# A nanobody against Thermosphaera aggregans thioredoxin, swap by swap

The starting design is a 125-residue nanobody that sits on thioredoxin from Thermosphaera aggregans mainly through CDR2 and CDR3. All structures and outcomes here come from computer prediction, with nothing measured.

Target: MYELNSREEFERALTANELVIIEYYYPGSKESSILSETIKELEKHIDPNIFVCKVNALREDITGEKLSPTPLIRVYYKGAMIFEQKGVFENLDLNVQVLRRGIRSTLASKGVKIRV

Starting binder: QVQLQESGGGLVQAGGSLRLSCAASGRTSSIKAMGWFRQAPGKEREFVAAILWLFDSTKYVDSVKGRFTISRDNSKNTVYLEMNSLKPEDTAVYYCGASKRNRGVSDDPEDYAYWGQGTQVTVSS

The two are predicted to dock like this:
Amino acid sequence: MYELNSREEFERALTANELVIIEYYYPGSKESSILSETIKELEKHIDPNIFVCKVNALREDITGEKLSPTPLIRVYYKGAMIFEQKGVFENLDLNVQVLRRGIRSTLASKGVKIRV
Amino acid sequence: QVQLQESGGGLVQAGGSLRLSCAASGRTSSIKAMGWFRQAPGKEREFVAAILWLFDSTKYVDSVKGRFTISRDNSKNTVYLEMNSLKPEDTAVYYCGASKRNRGVSDDPEDYAYWGQGTQVTVSS
Repeated sequence: MYELNSREEFERALTANELVIIEYYYPGSKESSILSETIKELEKHIDPNIFVCKVNALREDITGEKLSPTPLIRVYYKGAMIFEQKGVFENLDLNVQVLRRGIRSTLASKGVKIRV
Repeated sequence: QVQLQESGGGLVQAGGSLRLSCAASGRTSSIKAMGWFRQAPGKEREFVAAILWLFDSTKYVDSVKGRFTISRDNSKNTVYLEMNSLKPEDTAVYYCGASKRNRGVSDDPEDYAYWGQGTQVTVSS
């Protein structure tokens, strides 16, 4: 998974890609590790054109905001956030199903036909 | 949909240098990463280096680190492999691959949808 290392990269990820999934991770967090494994499994099922990446949530200079100390996933469509989930379940399969349903629902409400 | 054309291979003495090029044409907007692989006679195709199309993210096999440099020129839809301090063990056909997967750099040939015809590199001792 590509890690965004600057504000310029963060903004370019959003402007250069139609759909972006960003993991906001905390270094050394067990919940972040579970979310990373969840996203690895999710990647197998989704449109190959979707950009999947991560950012250190402690890097306010990159994210532009101060975030709560919990793992976070956001989905961006044409540069705008359309989906956010805070936290993660222990069960990997449950996490994947919850993410897929939530993202699909949001995309459907906007008439967006991208496979998730 | 994407055609890849390698060039720049040849015969060189050990310690020498070569620069490979791989030019992409067709639906180049689908390319998310490009890589170099090599295959010596009787061996499986092995990963050499890869670069992400959007960012300057690179990956190398350990045996070429410090000797080979991958780079790109997006305006020409071209990637390069600058090979320095060449060894006889570097002798192989070098293949360029292009990936449609927007997941970062990969060393797995199954992640590459398009391939060139290859260019021969021969390093004499």

Numbering is sequential along each chain, not an antibody scheme. In CDR2, Leu52, Leu54, Phe55 and Ser57 cover a patch formed by target Tyr2, Phe51 and the helix around Arg12. In CDR3, Asn102 and Arg103 hydrogen-bond along the target stretch from Glu43 to Val52, largely to its backbone. CDR1's Lys32 adds a hydrogen bond to target Asn49.

Every swap is in the binder, and each step is compared with the parent, the best design so far.

## Step 1: p.Arg103Lys

Provided p.Arg103Lys is present, the binder's predicted hold loosens sharply. Arg103 hydrogen-bonds to the backbone of target Glu43, Ile46, Asp47, Pro48 and Ile50, whereas the lysine variant has no reliable pose. Lysine keeps the charge, but its single amine probably cannot replace arginine's broad fan of hydrogen-bond donors.

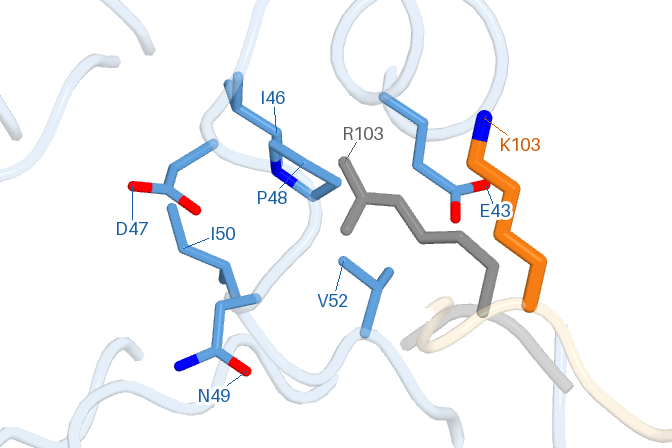
Binder p.Arg103Lys (old side chain gray, new orange) beside target Glu43, Ile46 to Ile50 and Val52 (blue). Here and below, any dashes link polar atoms that lie close in one sampled model; only those that persist from model to model count as bonds in the text.

## Step 2: p.Phe55Tyr and p.Ser57Met

The computed consequence of p.Phe55Tyr with p.Ser57Met is much weaker binding. In the parent, Phe55 nestles among target Tyr2, Glu9, Arg12, Ala13 and Phe51, and Ser57 rests against Tyr2. The variant cannot be placed confidently. Either the added hydroxyl or the longer methionine could crowd this patch.

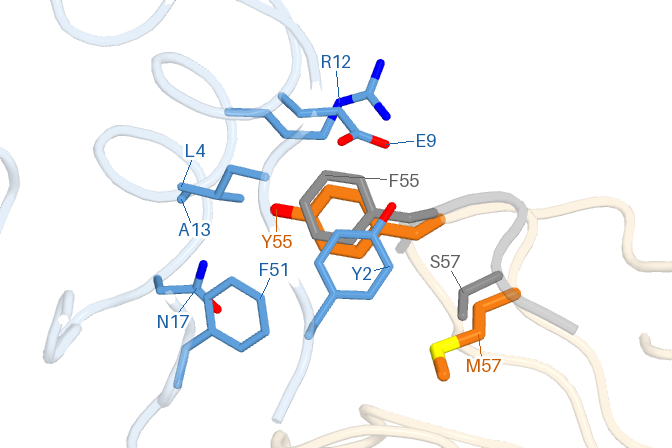
Binder p.Phe55Tyr and p.Ser57Met near target Tyr2, Arg12 and Phe51.

## Step 3: p.Arg103Ser

When p.Arg103Ser is modeled, the complex is strongly destabilized and has no dependable pose. Serine is presumably too short to reach arginine's backbone partners or to copy its packing against target Ile46 and Val52.

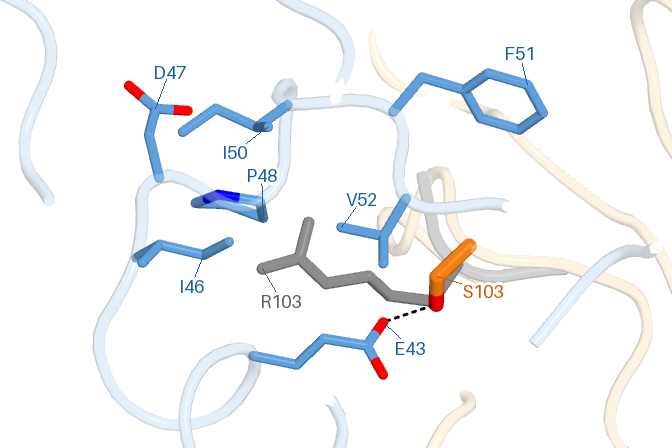
Binder p.Arg103Ser with target Glu43, Ile46, Pro48 and Val52.

## Step 4: p.Lys32Asp and p.Leu52Val

Combining p.Lys32Asp and p.Leu52Val gives a large predicted affinity loss. Lys32 bonds to target Asn49 and Leu52 leans on target Tyr2, but the variant's placement is uncertain. Both side chains shorten and one reverses charge, so either could be responsible.

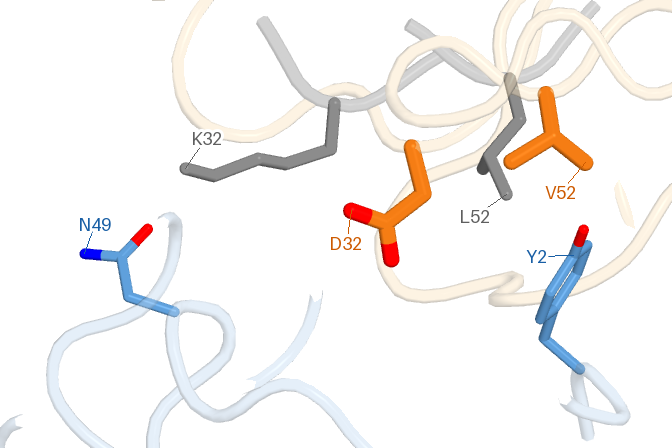
Binder p.Lys32Asp and p.Leu52Val with target Tyr2 and Asn49.

## Step 5: p.Val105Ile

The thing to know about p.Val105Ile is that it strengthens the predicted interaction, so this variant becomes the parent. Neither residue makes steady target contact, and binder Phe55 even loses its touch on target Ala13. The contacts don't explain the gain, though the larger side chain might support CDR3's shape.

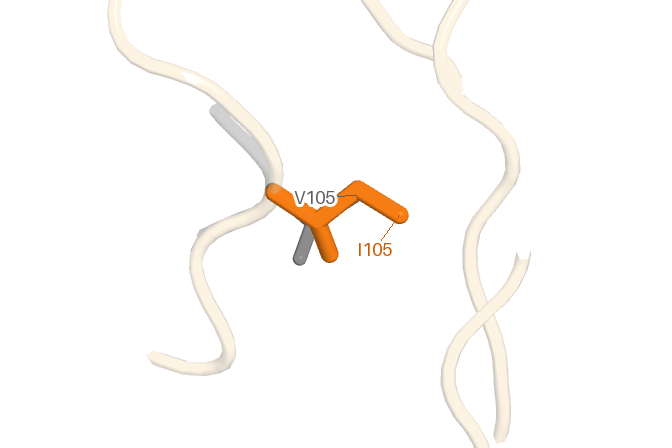
Binder p.Val105Ile, with no target residue near enough to draw.

## Step 6: p.Leu54Ser and p.Ser57Thr

Against the target, the variant with p.Leu54Ser and p.Ser57Thr is predicted to perform far worse than the parent. Leu54's packing on target Arg12 and Phe51 gives way to a hydrogen bond from the serine's backbone to Arg12. Thr57 packs against and bonds to target Tyr2, which Ser57 only grazes. Lost nonpolar packing may outweigh the new bonds, but neither swap is tested alone.

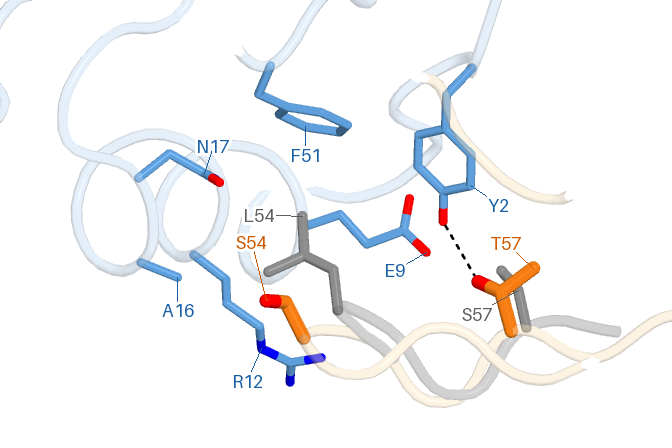
Binder p.Leu54Ser and p.Ser57Thr near target Tyr2, Arg12 and Phe51.

## Step 7: p.Leu54Pro

With p.Leu54Pro present, the modeled hold becomes much looser, and no convincing pose emerges. Proline lacks leucine's reach toward target Arg12 and Phe51, and its constrained backbone may also distort CDR2.

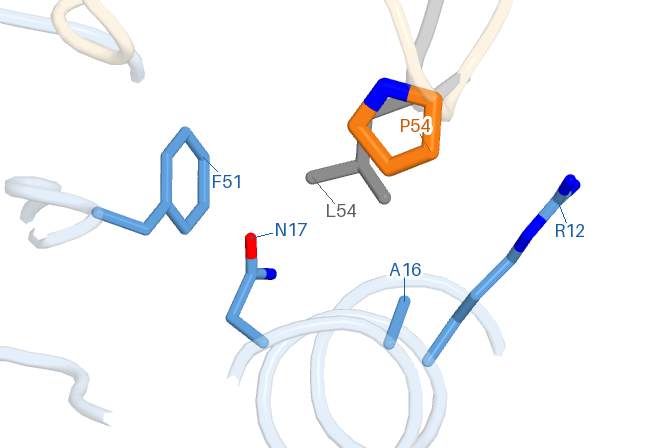
Binder p.Leu54Pro with target Arg12, Ala16, Asn17 and Phe51.

## Step 8: p.Lys100Leu

The predicted consequence of p.Lys100Leu is stronger binding, and the swap is carried forward. Lysine and leucine both just brush target Pro48, while elsewhere binder Ser57 gains a hydrogen bond to target Tyr2. Any benefit looks indirect, perhaps a small shift in how the binder sits.

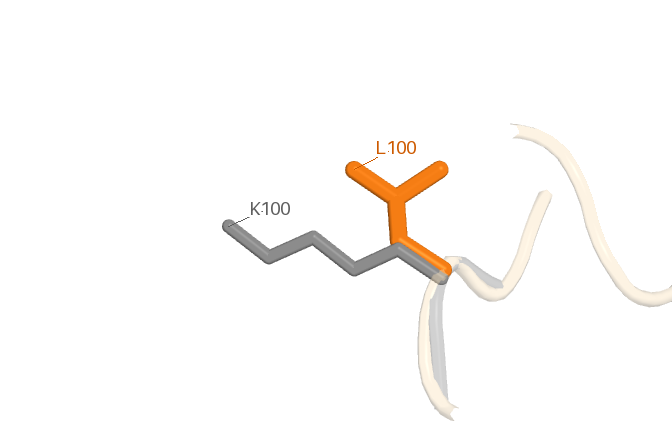
Binder p.Lys100Leu, with no target residue within drawing range.

## Step 9: p.Ser57Ala

When p.Ser57Ala is modeled, the complex is essentially unaffected, and the parent stays. Alanine still packs against target Tyr2 but cannot make serine's hydrogen bond. That bond therefore seems dispensable, and an unlikely explanation for step 8.

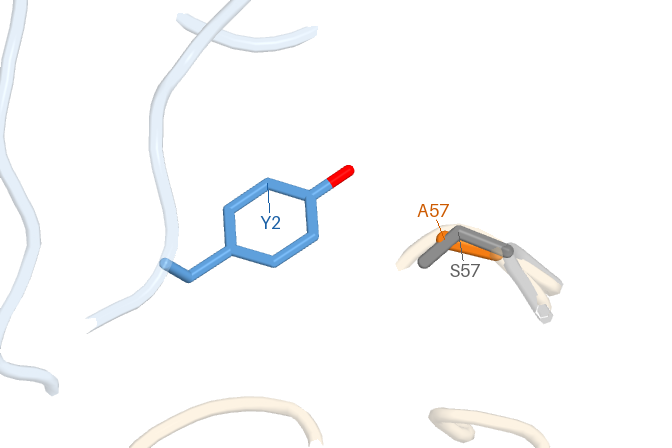
Binder p.Ser57Ala beside target Tyr2.

## Step 10: p.Asn102Asp

Variant p.Asn102Asp shows a steep drop in predicted affinity, with no trustworthy pose. Asn102 hydrogen-bonds to target Asn17 and the Asn49 backbone, and pairs its own backbone with that of target Pro48 and Val52. Aspartate has nearly the same shape, but trades an amide donor for a negative charge, probably a poor match for backbone carbonyls.

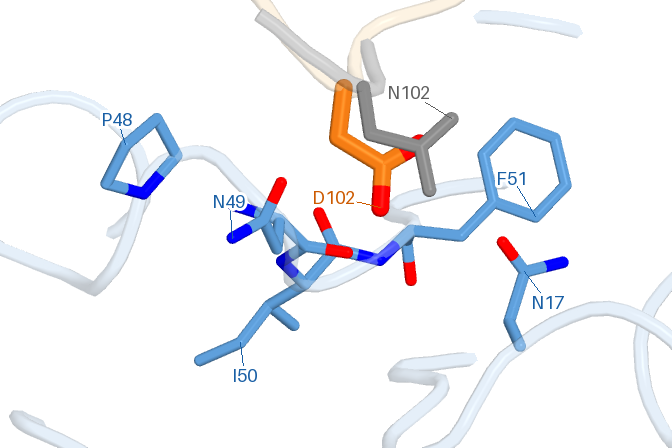
Binder p.Asn102Asp, overlaid on the parent's pose, with target Asn17 and Pro48 to Phe51.

## Step 11: p.Arg103Asn

The main point about p.Arg103Asn is that it greatly weakens the predicted interaction, leaving the pose unresolved. Asparagine can donate hydrogen bonds, but it is short and neutral. Arginine's network along the target loop seems to need its length and guanidinium group together.

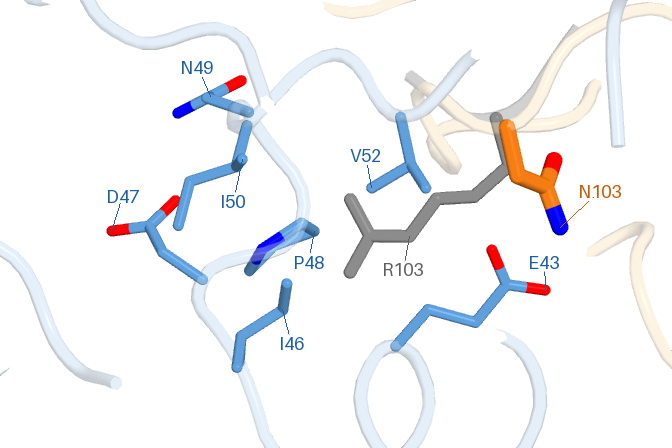
Binder p.Arg103Asn, overlaid on the parent's pose, with target Glu43 and Ile46 to Ile50.

## Step 12: p.Leu54His and p.Phe55Tyr

The variant carrying p.Leu54His and p.Phe55Tyr fares far worse than the parent in the prediction. In this parent both positions pack on target Phe51, with Phe55 also meeting Tyr2, Leu4, Glu9 and Arg12. The variant finds no clear placement. Added polarity may suit this patch poorly, but Tyr55 again comes with a second swap, so its share is unknown.

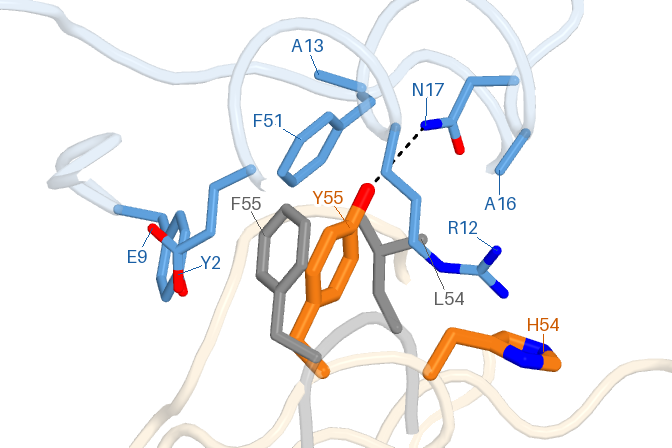
Binder p.Leu54His and p.Phe55Tyr near target Tyr2, Arg12 and Phe51.

## Step 13: p.Phe55Ser

Once p.Phe55Ser is present, the binder's expected hold slackens drastically and its pose is uncertain. A small polar side chain presumably leaves empty the space that the ring fills between target Tyr2, Leu4, Arg12 and Phe51.

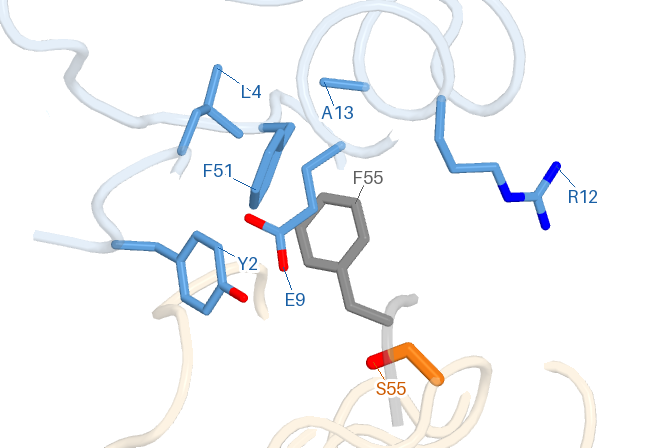
Binder p.Phe55Ser, overlaid on the parent's pose, with target Tyr2, Leu4, Arg12 and Phe51.

## Step 14: p.Arg101Asn

The modeled consequence of p.Arg101Asn is much weaker binding. Arg101 only skims target Glu43 and Pro48, and asparagine keeps just the light Pro48 contact. So small a change hardly explains the drop. Attraction to acidic Glu43, or support for the binder's loop, may be what is lost.

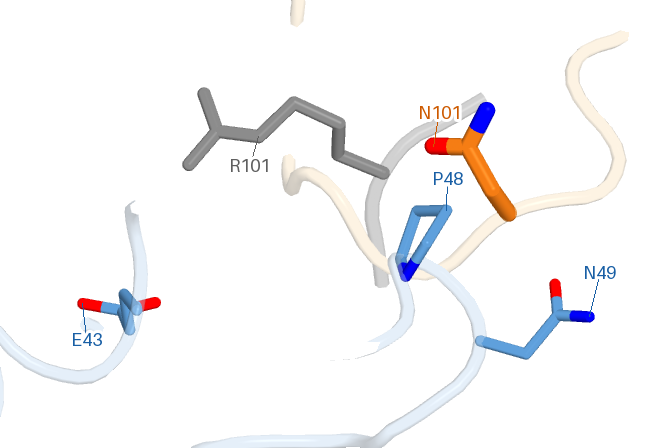
Binder p.Arg101Asn with target Glu43, Pro48 and Asn49.

## Step 15: p.Ser57Ala and p.Arg103Gly

When p.Ser57Ala and p.Arg103Gly are modeled together, the complex is severely destabilized, without a settled pose. Ala57 alone makes little difference on this same parent, which points to Gly103. It has no side chain to bond with the target loop, and may make CDR3 floppier.

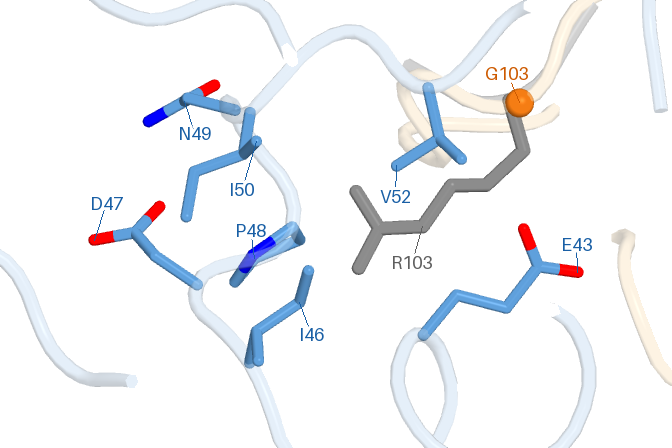
Binder p.Arg103Gly, overlaid on the parent's pose, with target Glu43 and Ile46 to Ile50.

## Step 16: p.Phe55Leu

Variant p.Phe55Leu brings a large predicted affinity loss. Leucine still meets target Tyr2, Arg12 and Phe51, but misses Leu4 and Glu9. Other contacts reshuffle: binder Lys32, Leu52 and Leu54 gain some, while Leu54, Asn102 and Arg103 lose packing on target Phe51, Ile50 and Pro48, respectively. Hydrophobicity alone seems insufficient without the ring's size and flat shape.

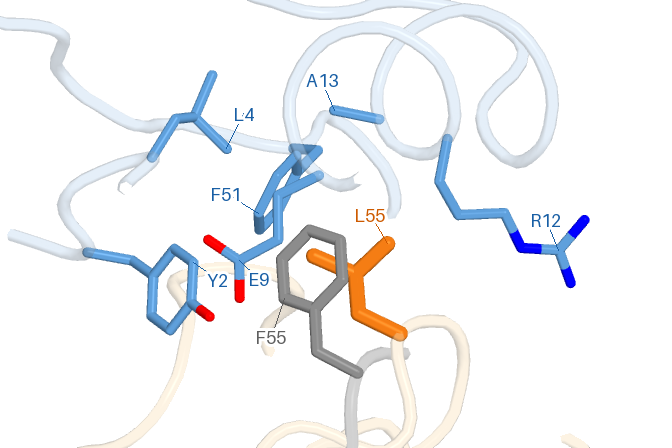
Binder p.Phe55Leu among target Tyr2, Leu4, Glu9, Arg12 and Phe51.

## Step 17: p.Ser99Asp and p.Asp107Glu

What matters about p.Ser99Asp with p.Asp107Glu is that the pair strengthens the predicted interaction, and both are kept. Neither position touches the target steadily, before or after. The contacts offer no explanation, and neither swap can be credited separately.

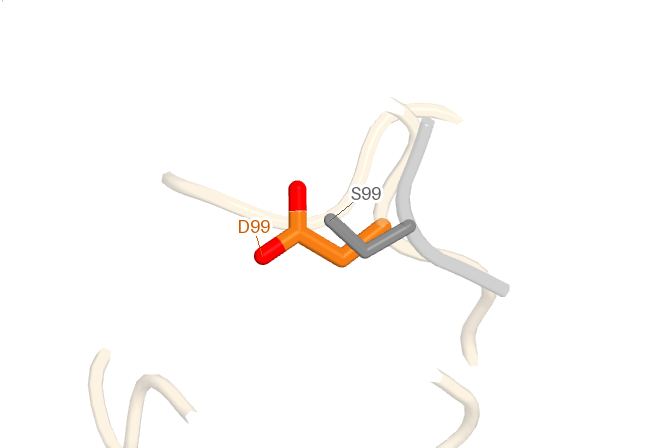
Binder p.Ser99Asp, with no target residue close enough to show.

## Step 18: p.Leu54Tyr and p.Gly104Pro

The variant with p.Leu54Tyr and p.Gly104Pro is computed to perform far worse than the parent, and cannot be positioned reliably. Leu54 packs on target Arg12 and Phe51, while Gly104 lightly touches target Tyr2 and Phe51. Tyrosine may be too bulky, or proline may bend the backbone next to binder Arg103.

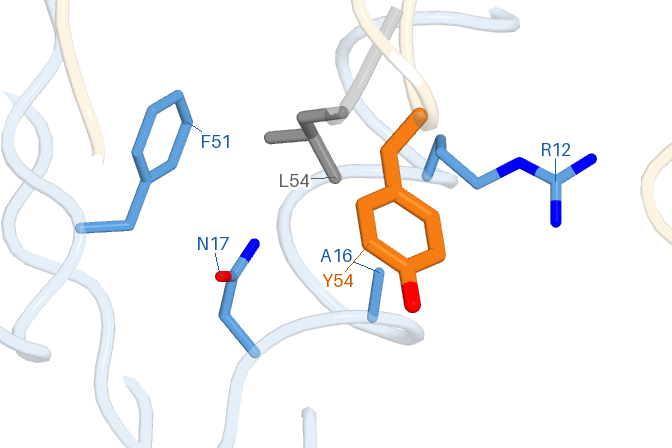
Binder p.Leu54Tyr with target Arg12, Ala16, Asn17 and Phe51.

## What this target wants

The best design comes from step 17 and carries p.Ser99Asp, p.Lys100Leu, p.Val105Ile and p.Asp107Glu. It is predicted to bind far better than the start, with a confidently modeled interface.

Final binder: QVQLQESGGGLVQAGGSLRLSCAASGRTSSIKAMGWFRQAPGKEREFVAAILWLFDSTKYVDSVKGRFTISRDNSKNTVYLEMNSLKPEDTAVYYCGADLRNRGISEDPEDYAYWGQGTQVTVSS

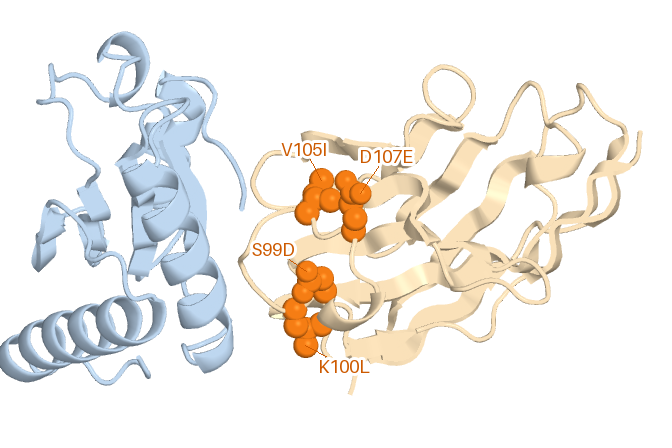
The final complex, target pale blue and binder pale orange, with changed side chains as orange spheres.

The predictions favor two anchoring regions. In CDR3, keep arginine at 103 and a neutral amide at 102 to bond with the target backbone between Glu43 and Val52, and retain Arg101 despite its sparse contacts. In CDR2, they favor phenylalanine at 55 and leucine at 54 against the patch around target Tyr2, Arg12 and Phe51. Position 57 accepts serine or alanine.

Avoid substitutes for Arg103, even lysine, as well as negative charge at 102, smaller side chains at 55 and proline at 54. The predicted gains all come from CDR3 positions with little or no target contact, so preserve the anchors and explore the loop around them.